The binder, a 65-residue minibinder with two helices, covers a surface of CMP-N-acetylneuraminic acid synthetase from the Terrabacteria group. This surface runs from a cluster of polar and charged side chains, across a nonpolar patch, to the target's C-terminal helix and acidic tail. All structures and binding outcomes here are computed, not measured.

Target sequence: MITTAIMPIKLTNERFPGKNTKLLGDKPLLQYELDSLLQLEMLDSVNVYCSDETVCSYLPANARFVKRPEYLDLPTSNFTQIFDSFMKEVDSDIYVYAHATAPFITSETMRQCIEAVASGKYDSAFCAVKIQDYLWQDGEPLNFDPTNVPRSQDLKPIYRETSGVYVFTREAYEKCHRRIGLNPFVKEVTFKEAVDINNPEDFRLAEALLDLDV

Starting binder: GDDDEEDDEENEELMRKVQQLVFYALRILIKAGAGPEEIEEAKKVLKELLERAKEYVEEKKKKKN

Each mutant is made from, and compared with, the working design, meaning the best binder so far.

## Mutant 1

Binder Arg16, in helix 1, lies against target Lys130 and forms a salt bridge with Glu188. Binder Ile30 rests on target Glu201, Arg204 and Leu205. What is the verdict on Arg16→Glu + Ile30→Gln?

Result: Very unfavourable; predicted binding falls sharply, and no reliable bound arrangement emerges. Charge reversal near target Glu188 or lost nonpolar packing could be responsible.

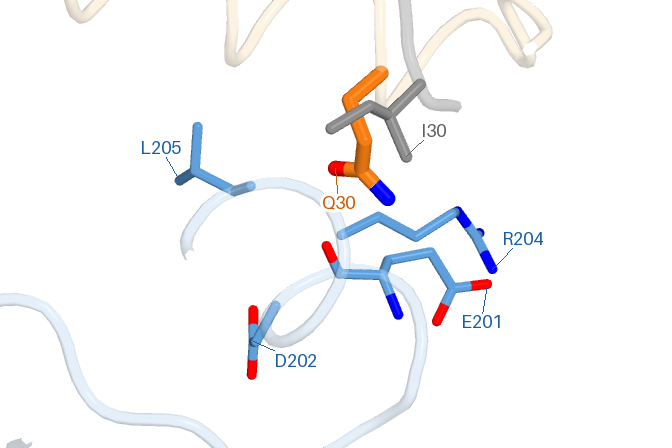
Ile30→Gln near target Glu201, Arg204 and Leu205, with the old side chain gray, the new one orange and target residues blue. Only one of the repeated predictions is pictured each time, with dashes for its possible hydrogen bonds; the text follows the consensus of the predictions, so the two can differ.

## Mutant 2

Binder Glu6 pairs with target Arg151. Binder Lys43, in helix 2, hydrogen-bonds to the backbone of target Ala208, touches Leu212 and pairs with Asp211. What does Glu6→Asp + Lys43→Leu do to binding?

Result: Predicted binding is greatly reduced, and the binder's placement becomes uncertain. Leucine cannot make lysine's polar contacts and aspartate has less reach than glutamate, so either may contribute.

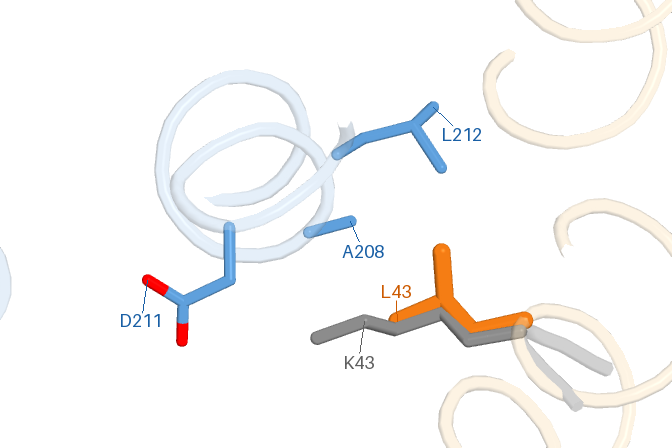
Lys43→Leu near target Ala208, Asp211 and Leu212.

## Mutant 3

Binder Glu13, in helix 1, leans on target Gln132. Does Glu13→Phe gain or lose affinity?

Result: It gains predicted affinity and becomes the working design. The ring contacts target Gln132, Ser152 and Gln153, probably covering more surface than glutamate can. Nearby, binder Arg16 trades target Glu188 for Gln132, Glu9 loses target Lys130, and Lys17 pairs with target Asp133.

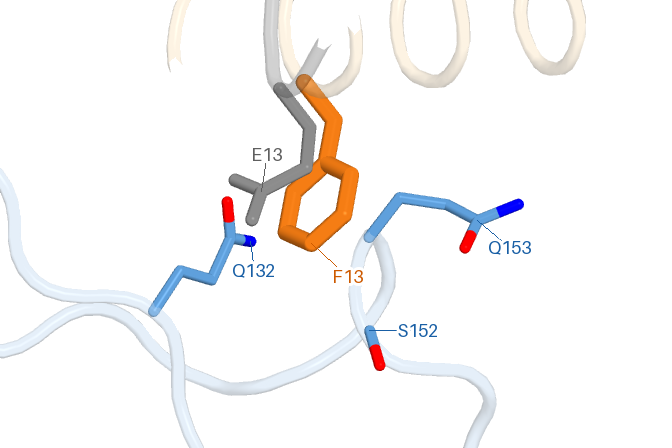
Glu13→Phe with target Gln132, Ser152 and Gln153.

## Mutant 4

Binder Glu10 touches target Gln153, while binder Lys47 pairs with target Asp211 and rests on Leu212. Is Glu10→Asn + Lys47→Arg weaker or stronger?

Result: Neither, in the prediction, so the working design stays. Arginine keeps both of lysine's contacts. Asn10 only grazes target Arg151 and Gln153, suggesting that Glu10 adds little.

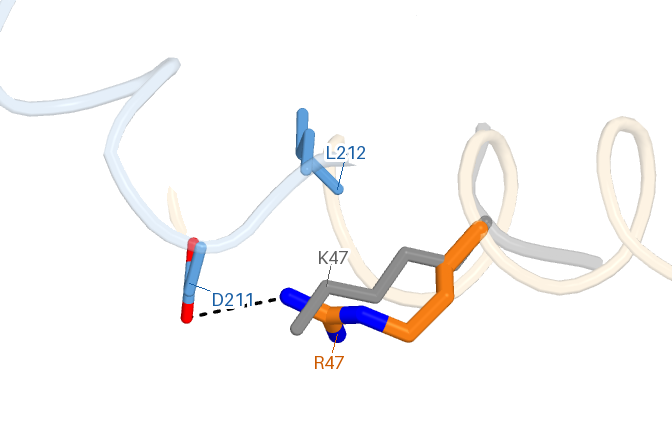
Lys47→Arg with target Asp211 and Leu212.

## Mutant 5

Binder Ile39, in helix 2, just brushes target Arg204 and Ala208. Is there any binding penalty from Ile39→Trp?

Result: Yes, a predicted penalty. Tryptophan settles on target Ala208, but binder Lys43 loses its hydrogen bond there, and binder Tyr24 and Arg27 leave target Phe191 and Leu205. Despite some new contacts elsewhere, the bulky ring seems to disturb the fit.

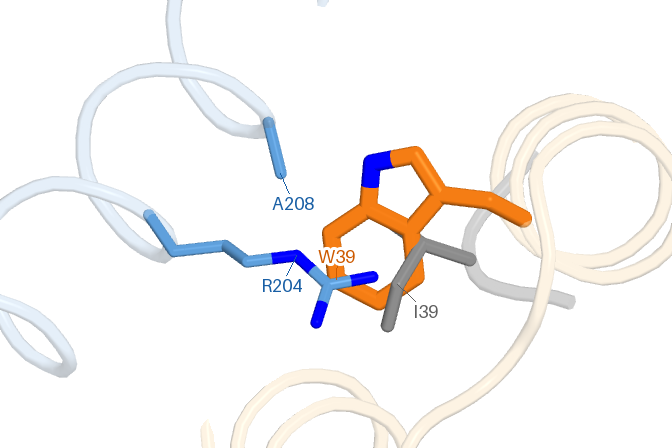
Ile39→Trp near target Arg204 and Ala208.

## Mutant 6

Binder Glu9 sits near the like charge of target Asp154, and binder Gln20 lies on target Phe191. Which binds more strongly, Glu9→Phe + Gln20→Leu or the working design?

Result: The working design, by a wide predicted margin. Leu20 still touches target Phe191, but Phe9 takes over target Gln132, Ser152 and Gln153 from binder Phe13. The rings may compete for one site, though Leu20 could share the blame.

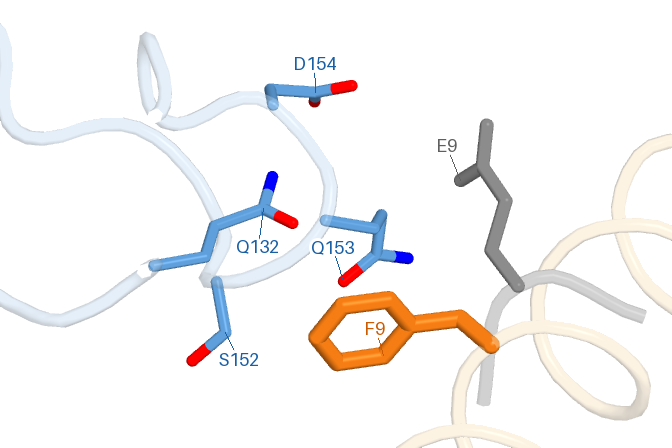
Glu9→Phe with target Gln132, Ser152, Gln153 and Asp154.

## Mutant 7

Binder Lys43 reaches both the backbone of target Ala208 and the charge of Asp211. What verdict does Lys43→Asn earn?

Result: Unfavourable; predicted binding goes down. Asparagine keeps the hydrogen bond but loses the packing and salt bridge, and binder Lys47 also lets go of target Asp211. Length and positive charge both appear useful here.

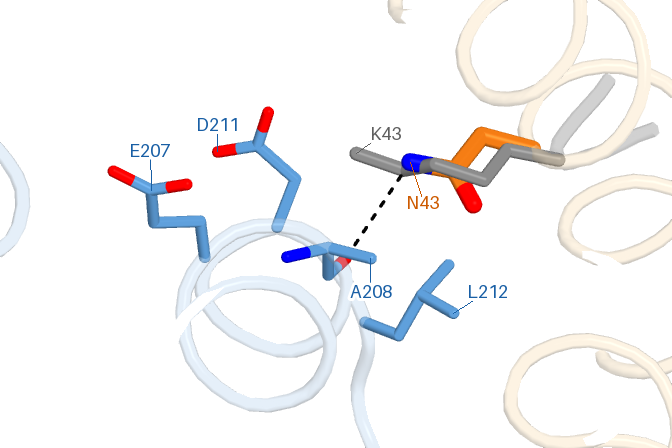
Lys43→Asn near target Ala208, Asp211 and Leu212.

## Mutant 8

Binder Arg27, in helix 1, lies across target Leu205. How does Arg27→Glu affect binding?

Result: Predicted binding is essentially unaltered, and Arg27 stays. Glutamate touches the same leucine, so the contact probably depends on the side chain's carbon stem more than its charge.

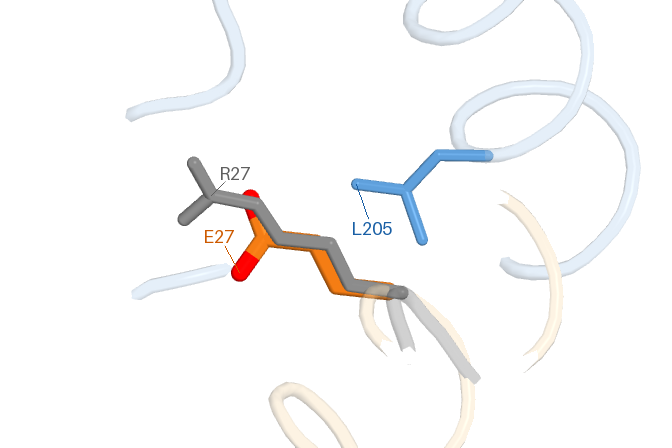
Arg27→Glu with target Leu205.

## Mutant 9

Binder Phe23 nestles among target Phe191, Leu205 and Leu209, while binder Lys43 engages target Ala208, Asp211 and Leu212. Is affinity gained or lost with Phe23→Tyr + Lys43→Gln?

Result: Predicted affinity is lost. Tyrosine keeps the ring's contacts. Glutamine, like asparagine, retains only the backbone hydrogen bond, and binder Lys47 again loses target Asp211. That resemblance points to position 43, without clearing tyrosine.

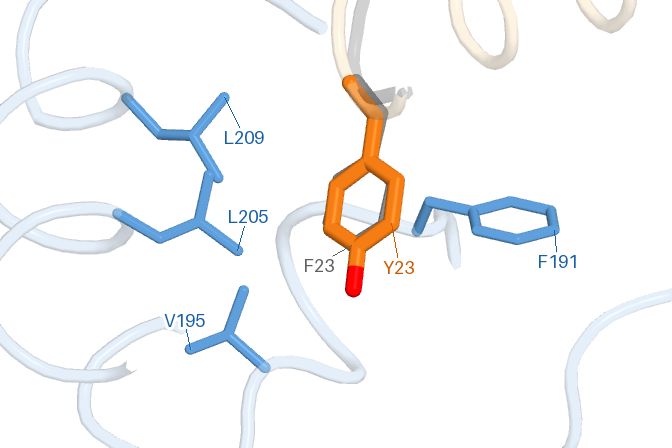
Phe23→Tyr among target Phe191, Val195, Leu205 and Leu209.

## Mutant 10

Binder Gln19, in helix 1, touches target Val214. Weaker or stronger: the binder with Gln19→Lys?

Result: Stronger in the prediction, making this the working design. Lysine still rests on target Val214 and adds a salt bridge to Asp213. A long stem with a positive tip seems well matched to these neighbours.

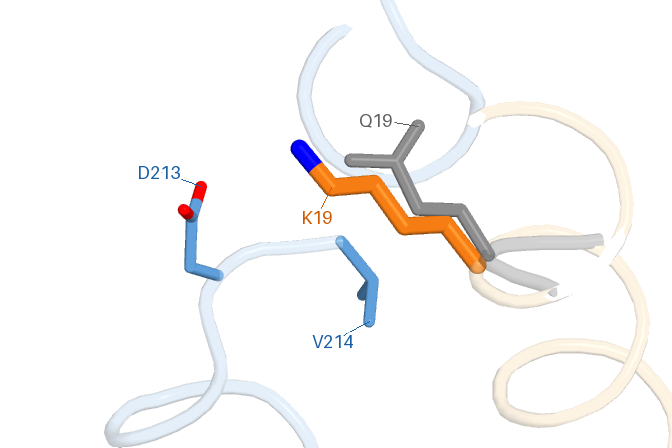
Gln19→Lys with target Asp213 and Val214.

## Mutant 11

Binder Pro36, in helix 2, has no consistent target contact. Does Pro36→Asp carry a penalty?

Result: None is predicted, and no bonus either, so Pro36 stays. Aspartate pairs with target Arg204, but a salt bridge at the edge may barely repay the cost of shedding water.

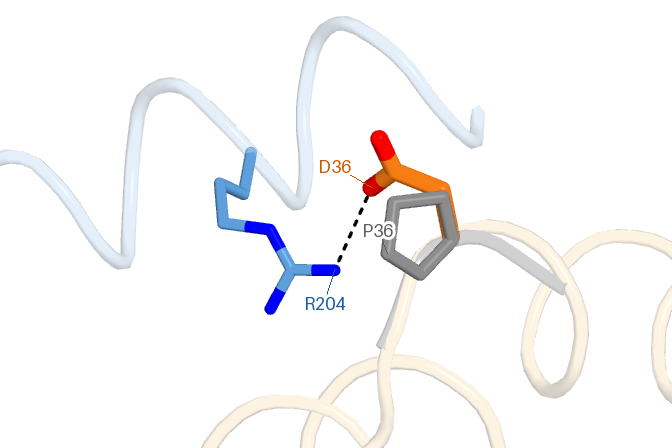
Pro36→Asp with target Arg204.

## Mutant 12

Binder Lys54, in helix 2, pairs with target Asp213. How does Lys54→Glu rank against the working design?

Result: They look equivalent in predicted binding, and Lys54 stays. Glutamate makes no lasting target contact. The lost bridge may matter little because binder Lys19 also serves target Asp213.

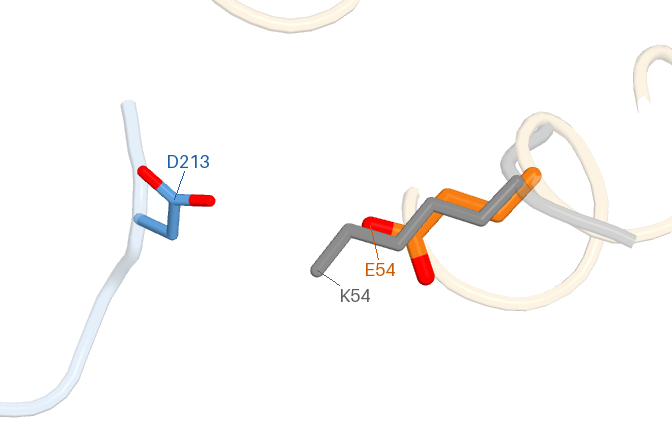
Lys54→Glu near target Asp213.

## Mutant 13

Binder Arg16 hydrogen-bonds to target Gln132, close to the like charge of Lys130. How would you judge Arg16→Trp?

Result: Neutral; predicted binding is flat, and the mutation is set aside. Tryptophan spreads over target Lys130, Gln132 and Phe191, perhaps offsetting the loss of the hydrogen bond and of binder Lys17's bridge to target Asp133.

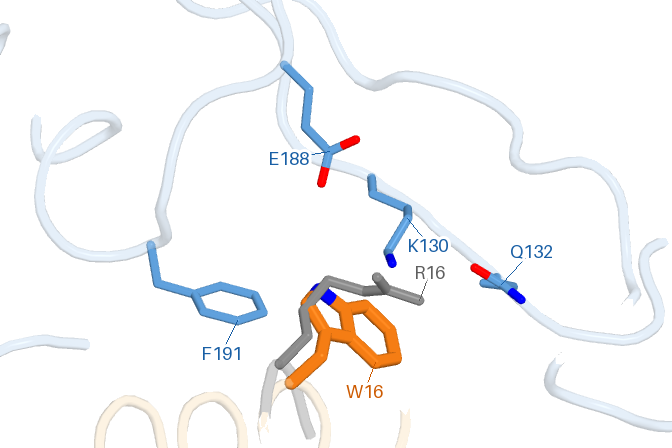
Arg16→Trp near target Lys130, Gln132, Glu188 and Phe191.

## Mutant 14

Binder Glu9 still faces target Asp154. What follows for binding from Glu9→Asp?

Result: Predicted binding is about the same, and the working design stands. The shorter side chain remains negative and near target Asp154, so any repulsion presumably persists.

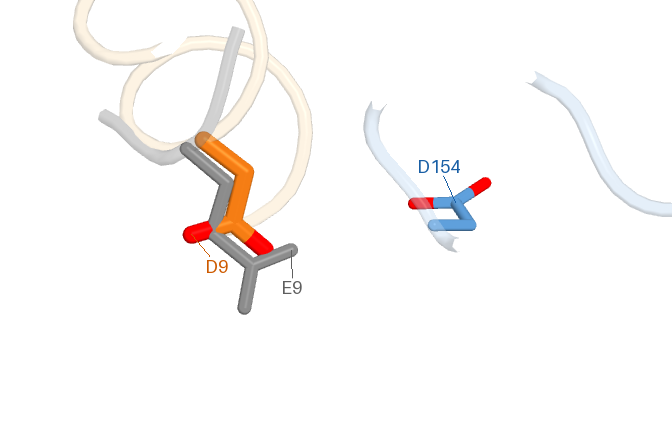
Glu9→Asp near target Asp154.

## Mutant 15

Binder Glu9 and Arg16 each sit near a like charge, target Asp154 and Lys130 respectively, and Arg16 also bonds to target Gln132. Does Glu9→Lys + Arg16→His gain or lose affinity?

Result: It gains predicted affinity, and both mutations enter the working design. Lys9 forms a salt bridge with target Asp154. His16 hydrogen-bonds to the backbone of target Lys130 and lies against that residue and Phe191. Relieving both repulsions plausibly helps, but neither mutation is tested alone.

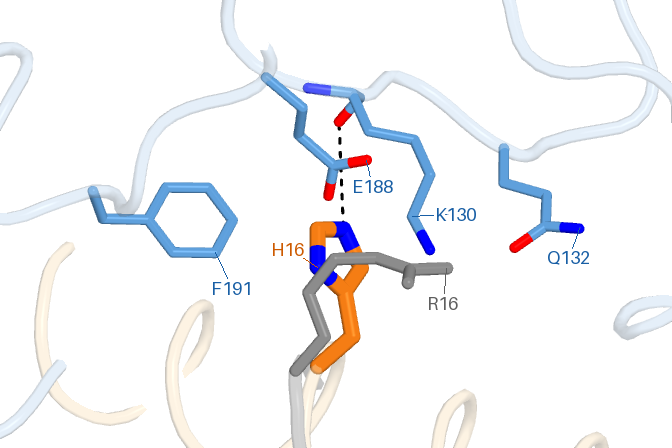
Arg16→His near target Lys130, Gln132, Glu188 and Phe191.

## Mutant 16

Binder Lys47 bridges to target Asp211 and touches Leu212. Is Lys47→Arg alone weaker or stronger?

Result: Neither, by prediction, so Lys47 stays. Arginine preserves both contacts, as in mutant 4, suggesting that either long, positive side chain serves.

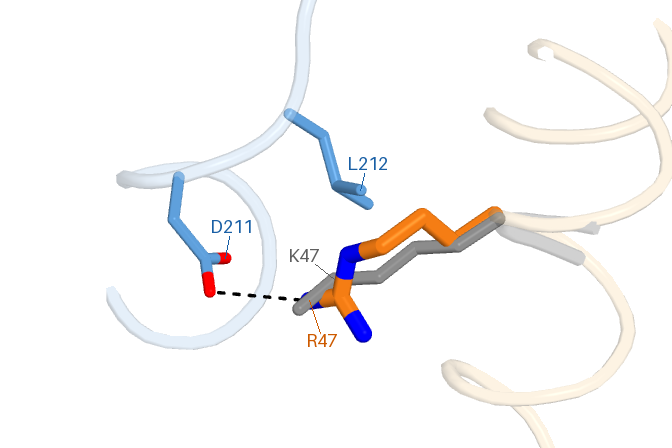
Lys47→Arg beside target Asp211 and Leu212.

## Mutant 17

Binder Glu6 pairs with target Arg151, while binder Lys19 touches target Phe191 and Val214 and pairs with Asp213. Any penalty from Glu6→Leu + Lys19→Ile?

Result: Yes, a large predicted penalty. Leu6 scarcely meets the target, Ile19 keeps only target Phe191, and binder Lys9 loses target Asp154. The broken salt bridges are a likely cause, though the two mutations' shares are unknown.

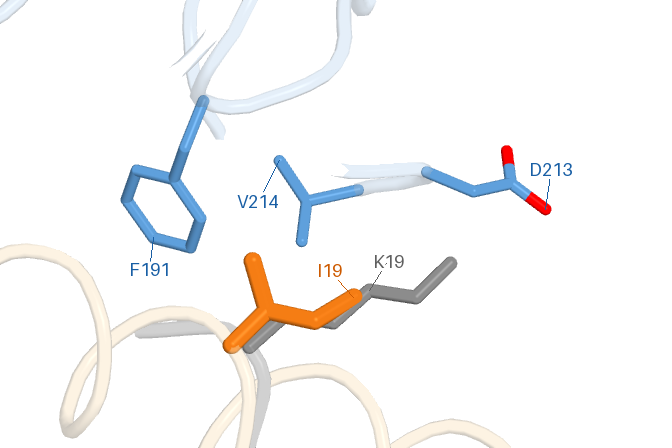
Lys19→Ile near target Phe191, Asp213 and Val214.

## What the target wants

The best design is mutant 15, carrying Glu9→Lys + Glu13→Phe + Arg16→His + Gln19→Lys. It is predicted to bind far better than the starting binder, with a confidently modelled interface.

Final binder: GDDDEEDDKENEFLMHKVKQLVFYALRILIKAGAGPEEIEEAKKVLKELLERAKEYVEEKKKKKN

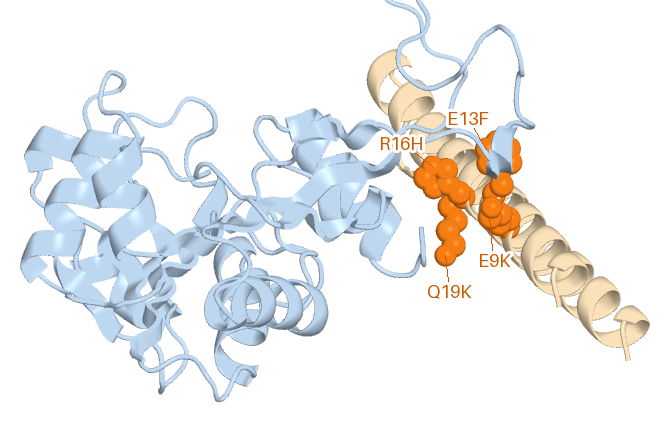
The final complex, with the target pale blue, the binder pale orange and side chains changed from the start as orange spheres.

The predictions favor a nonpolar centre, with binder Phe23 on target Phe191, Val195, Leu205, Leu209 and Val214, and binder Ile30 on target Leu205. Both positions are altered only in double mutants, so their individual weight is uncertain. An aromatic ring at binder position 13 suits target Gln132, Ser152 and Gln153.

Around that centre, the predictions favor long, positive side chains: binder Lys19 for target Asp213, Lys43 for target Asp211 and the Ala208 backbone, and lysine or arginine at 47. Binder Lys9 and His16 are favored as a pair. Binder Glu6, facing target Arg151, is prudent to keep, since both double mutants replacing it fare badly.

Binder positions 27, 36 and 54 tolerate acidic replacements without predicted gain. The changes to avoid are neutral side chains at 43, tryptophan at 39 and, less certainly, a second ring at 9 competing with Phe13.